The target is a Pmp22 family protein from Dictyostelia, possibly a single domain of it: MKEVIKRLYASYSSKYIHLLHTKPIITKAATSGTLYFLSDSLVQGIEIFSYKDKEGTERPKYKLDRSLRMAVFGFCVTGPVFHYWYNLLDKWYPKKTSRHIYIKMLIDQTTCAPIFNAVFFTGMGILEGKNLDQIKEKLKKDWWETYRADCMVWPIINFLNFKYISNHHRVNFMNCGNILWTAFLAKMNFSH

The starting design is a minibinder of 63 residues: QKEKLFEFLYNFQKTSLKYIKKIEELEKENPEENKEEIEKLMEELLEYVMKAFLEMPIVMAAD

Folding the sequences together gives this model.
Amino acid sequence: MKEVIKRLYASYSSKYIHLLHTKPIITKAATSGTLYFLSDSLVQGIEIFSYKDKEGTERPKYKLDRSLRMAVFGFCVTGPVFHYWYNLLDKWYPKKTSRHIYIKMLIDQTTCAPIFNAVFFTGMGILEGKNLDQIKEKLKKDWWETYRADCMVWPIINFLNFKYISNHHRVNFMNCGNILWTAFLAKMNFSH
Amino acid sequence: QKEKLFEFLYNFQKTSLKYIKKIEELEKENPEENKEEIEKLMEELLEYVMKAFLEMPIVMAAD
């Protein structure tokens, strides 16, 4: 019985890894879309649960269209873009040496992170029907704060990921980090 | 209202960087001789980061 259960877990893990190798863009897009949907639904749940009755305010209601827009962005942009981005980084710096790891982290944090945060607010603004002036105001308000938070979190996560990547038990921490970071993005986009 | 969330993130960064700095110092000094201590510090950093992940939703709710 215990051996059968272990084989089922290994089979599920092997199937997901197989899909990553055979259909990488679609698999990553579906993963990102799902995580974006769940992350925004988490933020909304937190807002509903933590609501305190204040004069002139109402308990927020769950907005499915908000989570669906996040899922569309995750599926269409985040998954495919990072598939190609990390493949490009690995092509430029393929060695597992500390030098290559820190160079990839530096490039990621100084180029990809600021651009992606801007792309996120812009893409969400387009999906929400905002005009150019509204998108510019959102970027002026929230881009720097979001990039600052990115710089506090992702170098630490990436240090662990690149230095500890051989242990599959640590992959779950990356997924948790991604859910929480995407929840932060949703909070910055919708609540700020 | 985001001040508590950014204070949490700042403390997370500061503590995590202390672990990373210590690990890098041990690797620079003698990675073979310090291997067990480096692995222990990496496990402690991972545990700290996972604890911070569990705390972050609570901090977000306090905004």
């Amino acid at each position: 019985m215990k051996e059968v259960i272990k084989r089922l877990y290994a089979s599920y893990s092997s199937k997901y890894i197989h899909l990553l190798h055979t259909k990488p863009i679609i698999t990553k897009a579906a993963t990102s879309g799902t995580l974006y949907f769940l992350s925004d639904s988490l933020v909304q749940g937190i807002e509903i649960f933590s609501y305190k009755d204040k004069e002139g305010t109402e308990r927020p209601k769950y907005k499915l269209d908000r989570s669906l827009r996040m899922a569309v962005f995750g599926f269409c942009v985040t998954g495919p873009v990072f598939h190609y981005w990390y493949n490009l980084l690995d092509k430029w710096y393929p060695k597992k040496t500390s030098r290559h790891i820190y160079i990839k982290m530096l490039i990621d944090q100084t180029t990809c992170a600021p651009i992606f945060n801007a792309v996120f607010f812009t893409g969400m603004g387009i999906l929400e029907g905002k005009n150019l002036d509204q998108i510019k105001e959102k970027l002026k308000k929230d881009w720097w704060e979001t990039y600052r938070a990115d710089c506090m979190v992702w170098p630490i996560i990436n240090f662990l990921n690149f230095k500890y990547i051989s242990n599959h038990h640590r992959v779950n921490f990356m997924n948790c980090g991604n859910i929480l970071w995407t929840a932060f993005l949703a909070k910055m986009n919708f609540s700020h | 209202q985001k001040e508590k969330l950014f204070e949490f993130l700042y403390n997370f960064q500061k503590t995590s960087l202390k672990y990373i700095k210590k690990i890098e110092e041990l690797e620079k000094e003698n990675p073979e001789e310090n291997k067990e201590e480096i692995e222990k510090l990496m496990e402690e950093l991972l545990e700290y980061v996972m604890k911070a992940f569990l705390e972050m939703p609570i901090v977000m709710a306090a905004d």

The site is largely helical and hydrophobic. The binder's first helix lies along target A149, M152, I156 and F159, and its second covers target L160, Y164, F173 and L180, with both reaching target F184. Every structure and binding outcome here is a computer prediction, not a measurement.

Each design alters the binder and is compared with the working design, the best so far, which is replaced only when a design improves on it.

Is L46->V + F53->K neutral for predicted binding? Both sit in the second helix, L46 against target L160, Y164 and F173, and F53 against target I157, F173, C176, G177 and L180.

Prediction: No, it is strongly detrimental, and no reliable complex emerges. Placing a charged lysine in a nonpolar patch is a likely cost, though the shorter valine may contribute.

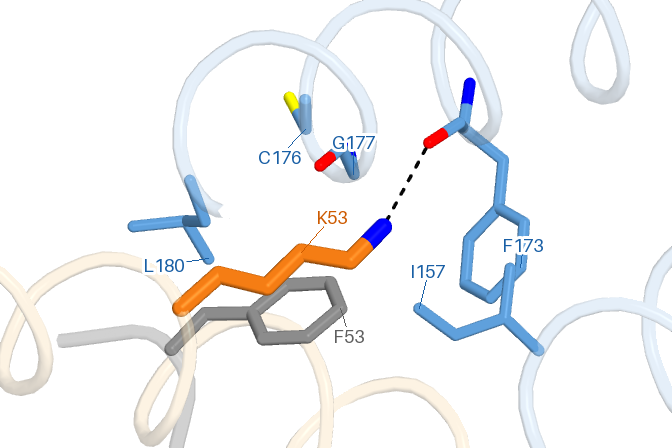
F53->K beside target I157, F173, C176 and L180, with the old side chain gray, the new one orange and target residues blue. Only one of the repeated predictions is pictured each time, with dashes for its possible hydrogen bonds; the text follows the consensus of the predictions, so the two can differ.

How would binding shift with I20->M + V49->M? I20, in the first helix, touches target I156 and F159, while V49, in the second, touches target L160 and F173.

Prediction: It would likely weaken sharply, leaving the binder's placement uncertain. Long, flexible methionines may fit poorly where compact, branched residues sat, but their separate effects are unknown.

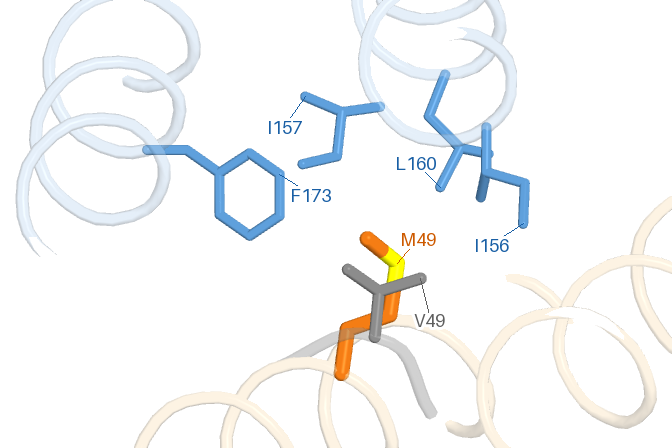
V49->M beside target I156, I157, L160 and F173.

Is the binder improved by K2->R + F53->D? K2, in the opening loop, rests on target H192, and F53 fills the patch around target F173 and L180.

Prediction: It appears not; binding worsens greatly. R2 forms salt bridges with target D142 and E145 and touches M188, but also nears the positive target K138. D53 keeps only target L180, and nearby hydrophobic contacts disappear. A charge at 53 is again the likely problem.

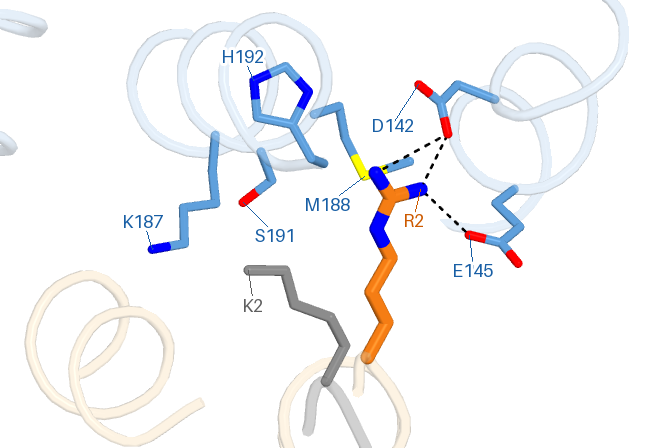
K2->R among target D142, E145, M188 and H192.

Does Q13->F rate as positive, negative or null for affinity? Q13 lies in the first helix against target M152 and I156.

Prediction: Strongly negative, most likely, with no dependable binding arrangement. Although the surroundings are hydrophobic, there may be too little room for a ring.

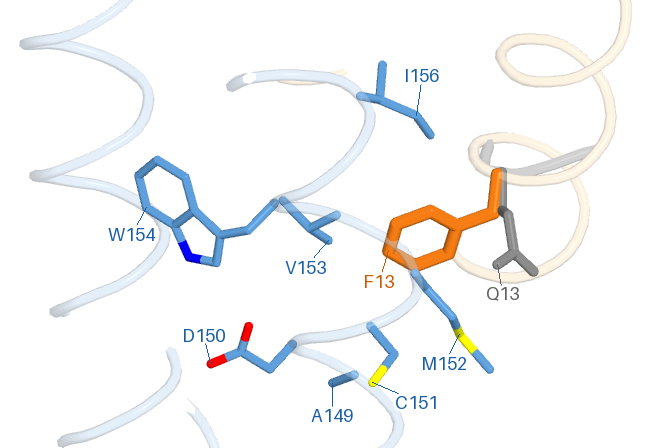
Q13->F overlaid on the working design's pose, near target M152, V153 and I156.

Is E27->D a neutral change? E27, late in the first helix, forms a salt bridge with target K163.

Prediction: Yes, roughly neutral, so it is not kept. The shorter D27 has no lasting target contact, but binder E24 takes over the bridge and touches target F159, which may compensate.

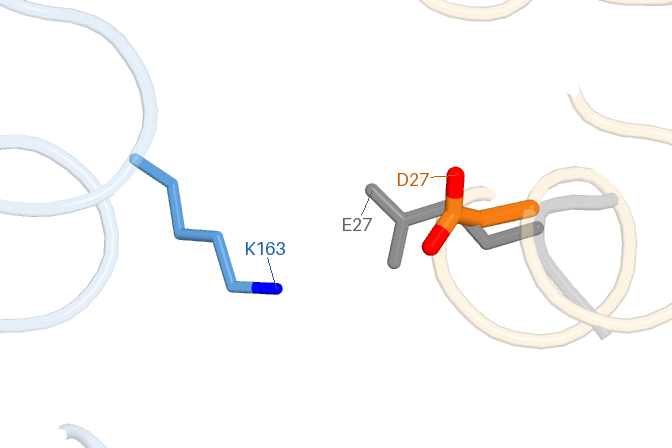
E27->D near target K163.

What would K2->H + Q13->G + F53->M do to binding? K2 touches target H192, Q13 meets target M152 and I156, and F53 covers the patch around target F173 and L180.

Prediction: It would probably strengthen, and this becomes the working design. H2 contacts target K187, S191 and H192 and hydrogen-bonds to the S191 backbone. G13 only grazes its neighbours, while M53 retains target F173 and L180. Glycine may relieve crowding and methionine keeps 53 nonpolar, but no single change can take the credit.

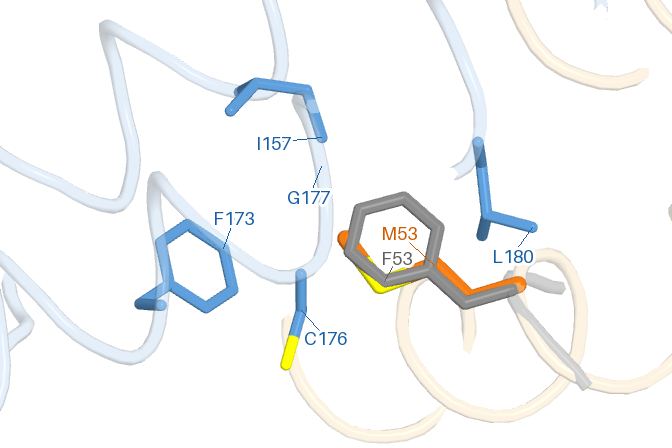
F53->M beside target I157, F173, C176 and L180.

Does E39->Y + M60->Y improve the binder? At opposite ends of the second helix, E39 brushes target Y164 and M60 lies against target I46, A183, F184 and K187.

Prediction: It appears not; binding is much worse and the model cannot place the binder confidently. A rigid tyrosine may not fit the space methionine occupies, though Y39 could also be responsible.

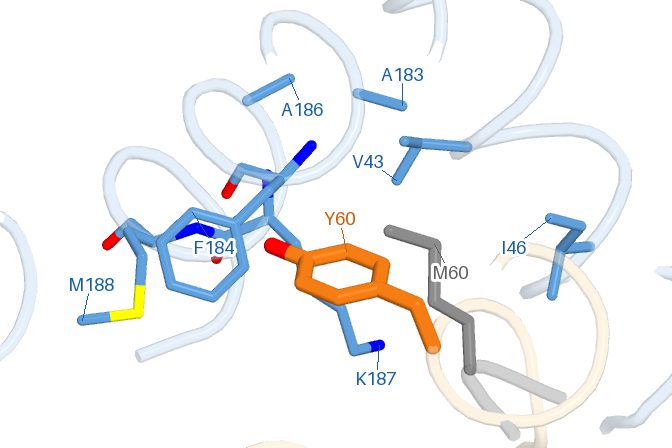
M60->Y overlaid on the working design's pose, near target I46, A183, F184 and K187.

Is M42->D positive, negative or null for affinity? M42, in the second helix, nestles against target F159, K163 and Y164.

Prediction: Very negative, most likely, and no convincing complex forms. Despite the nearby lysine, a short, charged aspartate is probably a poor substitute for methionine against two aromatic rings.

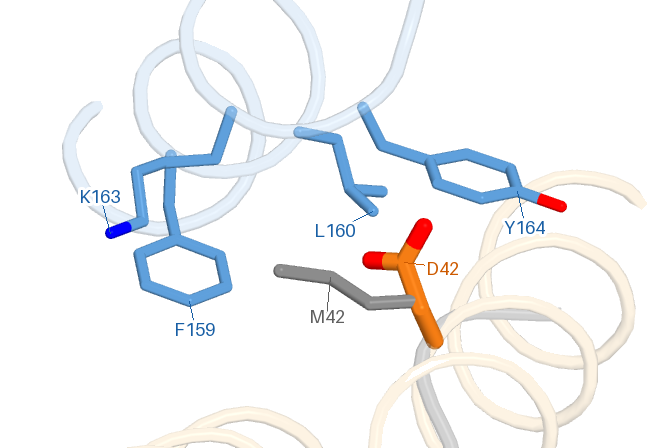
M42->D overlaid on the working design's pose, near target F159, L160, K163 and Y164.

Is F6->M neutral as far as binding goes? F6, early in the first helix, now touches target E145, F184 and M188.

Prediction: No, it is beneficial, and it joins the working design. M6 keeps target E145 and F184 and trades M188 for A149. Binder Q1 reaches target H192, and binder H2 gains target M188 while losing its hydrogen bond to S191. A flexible side chain may let this end settle more comfortably.

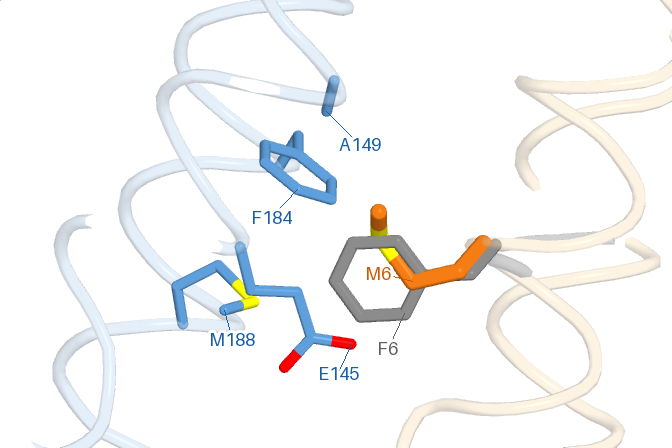
F6->M among target E145, A149, F184 and M188.

How would binding respond to L9->F + S16->G? Both are in the first helix, where L9 touches target F184 and S16 touches target I156.

Prediction: It would probably strengthen, and both changes are carried forward. F9 spans target A149, M152, V153 and F184, while G16 scarcely meets target I156. Binder F12 gains target V153 and binder L17 gains target I156, although M6 and M60 let go of target F184. The ring plausibly fills a hollow while glycine lets the helix lie closer, but neither is tested alone.

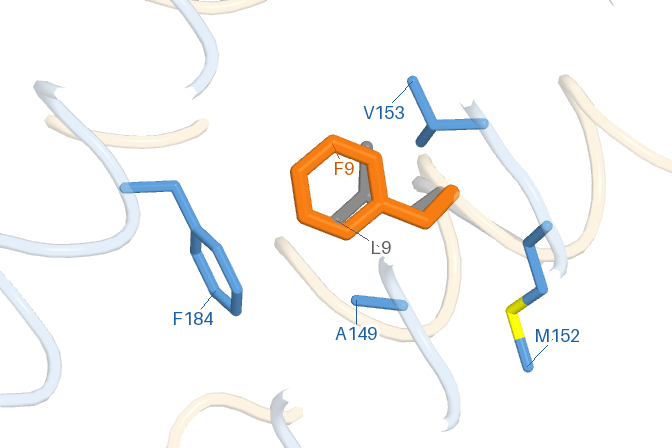
L9->F among target A149, M152, V153 and F184.

Is the binder improved by E27->A? E27 still pairs with target K163.

Prediction: It appears not; binding falls steeply. A27 makes no stable target contact, and binder L46 and M56 lose target I165 and F184, respectively. Unlike with aspartate in the earlier background, no replacement bridge appears, suggesting that K163 needs an acidic partner.

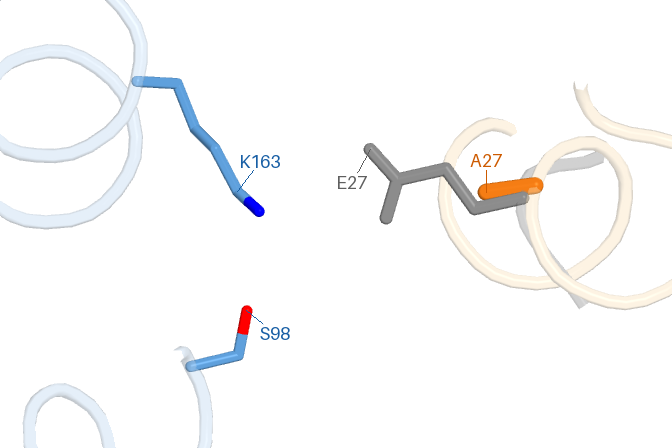
E27->A near target S98 and K163.

Does I20->T count as positive, negative or null for affinity? I20 lies against target I156 and F159.

Prediction: Null, most likely, so isoleucine stays. T20 keeps target F159 and loses I156. A smaller residue with the same branching seems to be enough here.

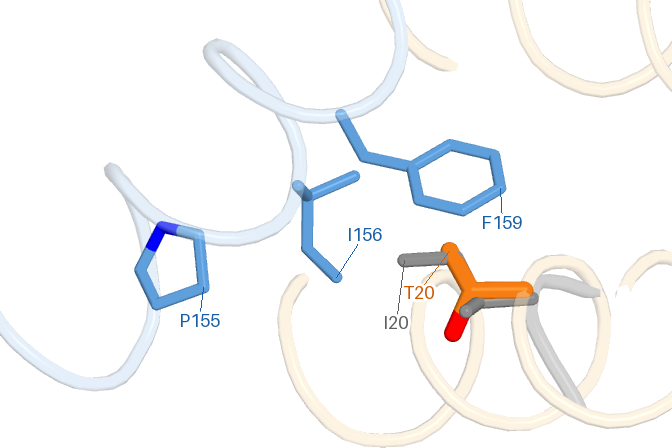
I20->T beside target P155, I156 and F159.

Is E39->A + E43->D neutral for binding? In the second helix, E39 now rests on target Y164 and hydrogen-bonds to it, while E43 just brushes it.

Prediction: Yes, about neutral, and the pair is not adopted. Both new residues only skim target Y164. The hydrogen bond seems dispensable, perhaps because water can replace it at the edge of the site.

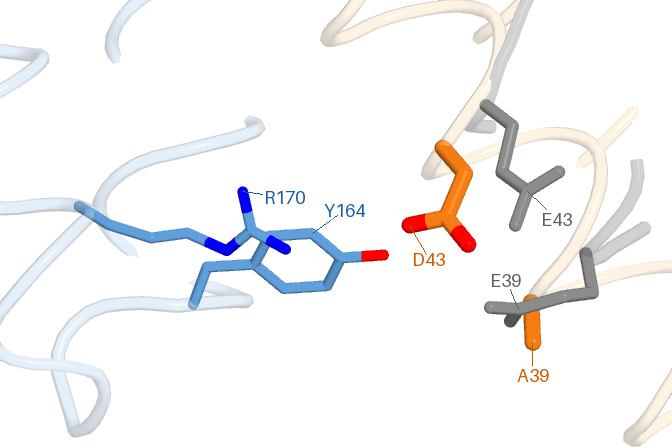
E39->A + E43->D near target Y164 and R170.

How would binding shift with L5->N + F9->I + I20->W? Along the first helix, L5 touches target F184, F9 touches target A149, M152, V153 and F184, and I20 touches target I156 and F159.

Prediction: It would likely weaken greatly, with no trustworthy pose. Asparagine brings polarity to a hydrophobic contact, isoleucine removes the ring, and tryptophan adds considerable bulk. Any of these could be the cause.

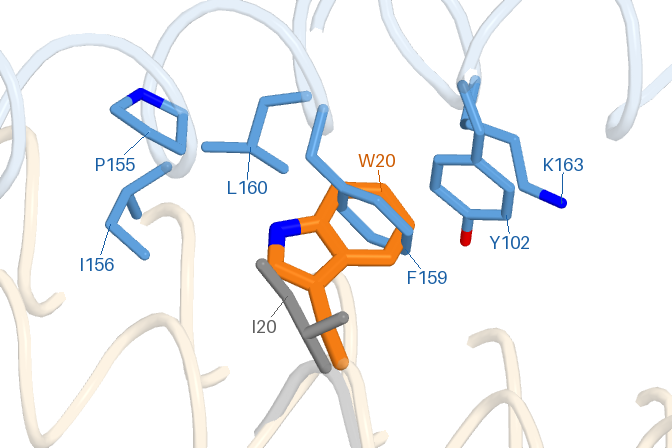
I20->W overlaid on the working design's pose, near target Y102, P155, I156 and F159.

Does L45->R make a better binder? L45, in the second helix, sits against target F159 and L160.

Prediction: It appears not; binding is far poorer. R45 still reaches both residues, but binder I23 and M42 lose target F159 and binder I20 loses target I156. The long, charged side chain probably disturbs this hydrophobic cluster, outweighing a new hydrogen bond from binder H2 to target H192.

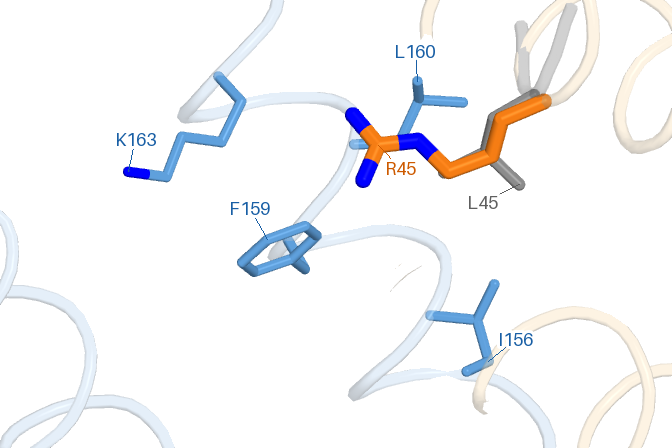
L45->R among target I156, F159, L160 and K163.

Is F9->Y + E39->S positive, negative or null for affinity? F9 sits among target A149, M152, V153 and F184, and E39 hydrogen-bonds to target Y164.

Prediction: Strongly negative, most likely, and the docking becomes unreliable. Since alanine at 39 is tolerated in an earlier pair, suspicion falls on tyrosine's hydroxyl entering a nonpolar hollow, though this is not isolated.

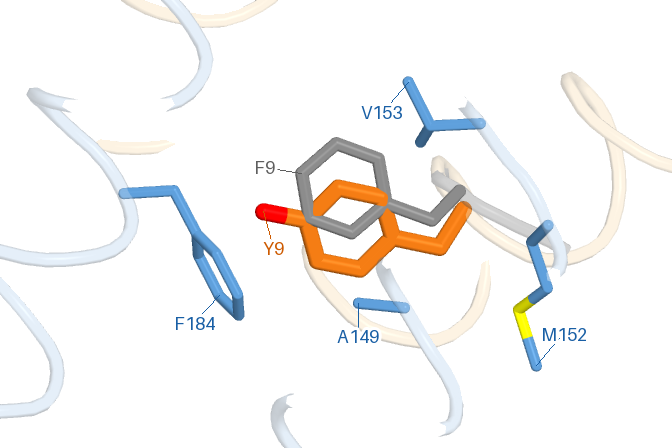
F9->Y overlaid on the working design's pose, among target A149, M152, V153 and F184.

Is F12->T + V49->P neutral for binding? F12, in the first helix, covers target V153 and I156, while V49, midway along the second, touches target L160.

Prediction: No, it is highly detrimental, and no credible complex results. Threonine gives up a broad hydrophobic surface and proline tends to break helices, so either could explain the loss.

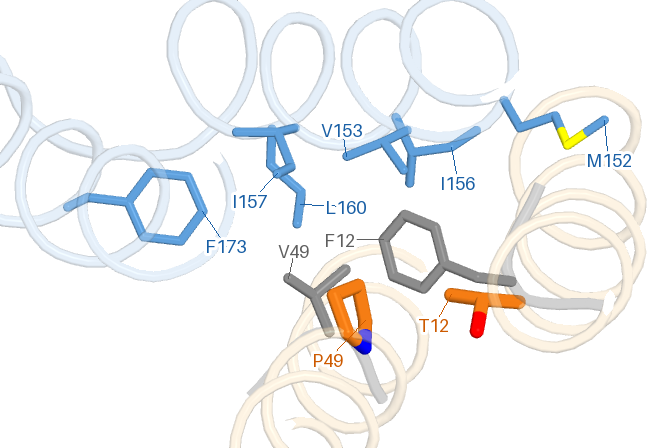
F12->T + V49->P overlaid on the working design's pose, near target V153, I156, L160 and F173.

The best design overall carries K2->H + F6->M + L9->F + Q13->G + S16->G + F53->M. Its modelled interface is confident, and its predicted binding is far better than the starting design's.

Its sequence is: QHEKLMEFFYNFGKTGLKYIKKIEELEKENPEENKEEIEKLMEELLEYVMKAMLEMPIVMAAD

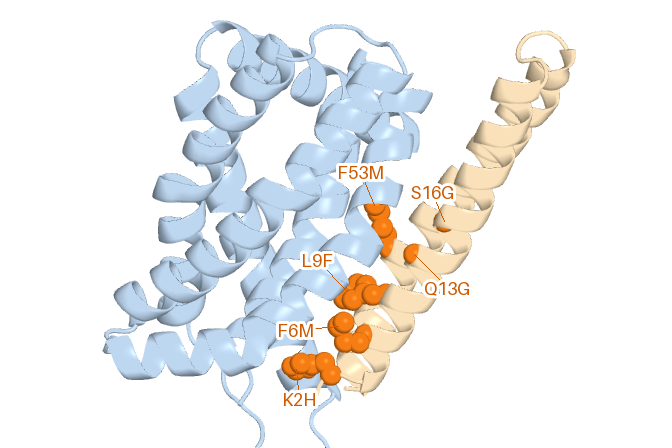
The final complex, with the target pale blue, the binder pale orange and side chains that differ from the start as orange spheres.

For this target, the predictions favor two helices presenting a closely fitted hydrophobic face. On the first, they favor methionine at 6, phenylalanine at 9 against target A149, M152, V153 and F184, and glycine at 13 and 16 opposite target I156, though the last three are supported only in combinations. L5 and F12 complete that surface, a compact branched residue suits 20, and histidine at 2 caps the end. On the second helix, they favor nonpolar residues at 42, 45, 46, 49 and 53 to cover target F159, L160, Y164, F173 and L180, with methionine at 60 beside target A183 and K187.

Among polar contacts, the predictions favor keeping an acidic partner for target K163, here binder E27, while the hydrogen bond from binder E39 appears optional. They argue against charge at 42, 45 or 53 and a bulky ring at 13. Less certainly, because these come with other changes, they also disfavor tyrosine at 9 or 60, large residues at 20 and proline within the second helix.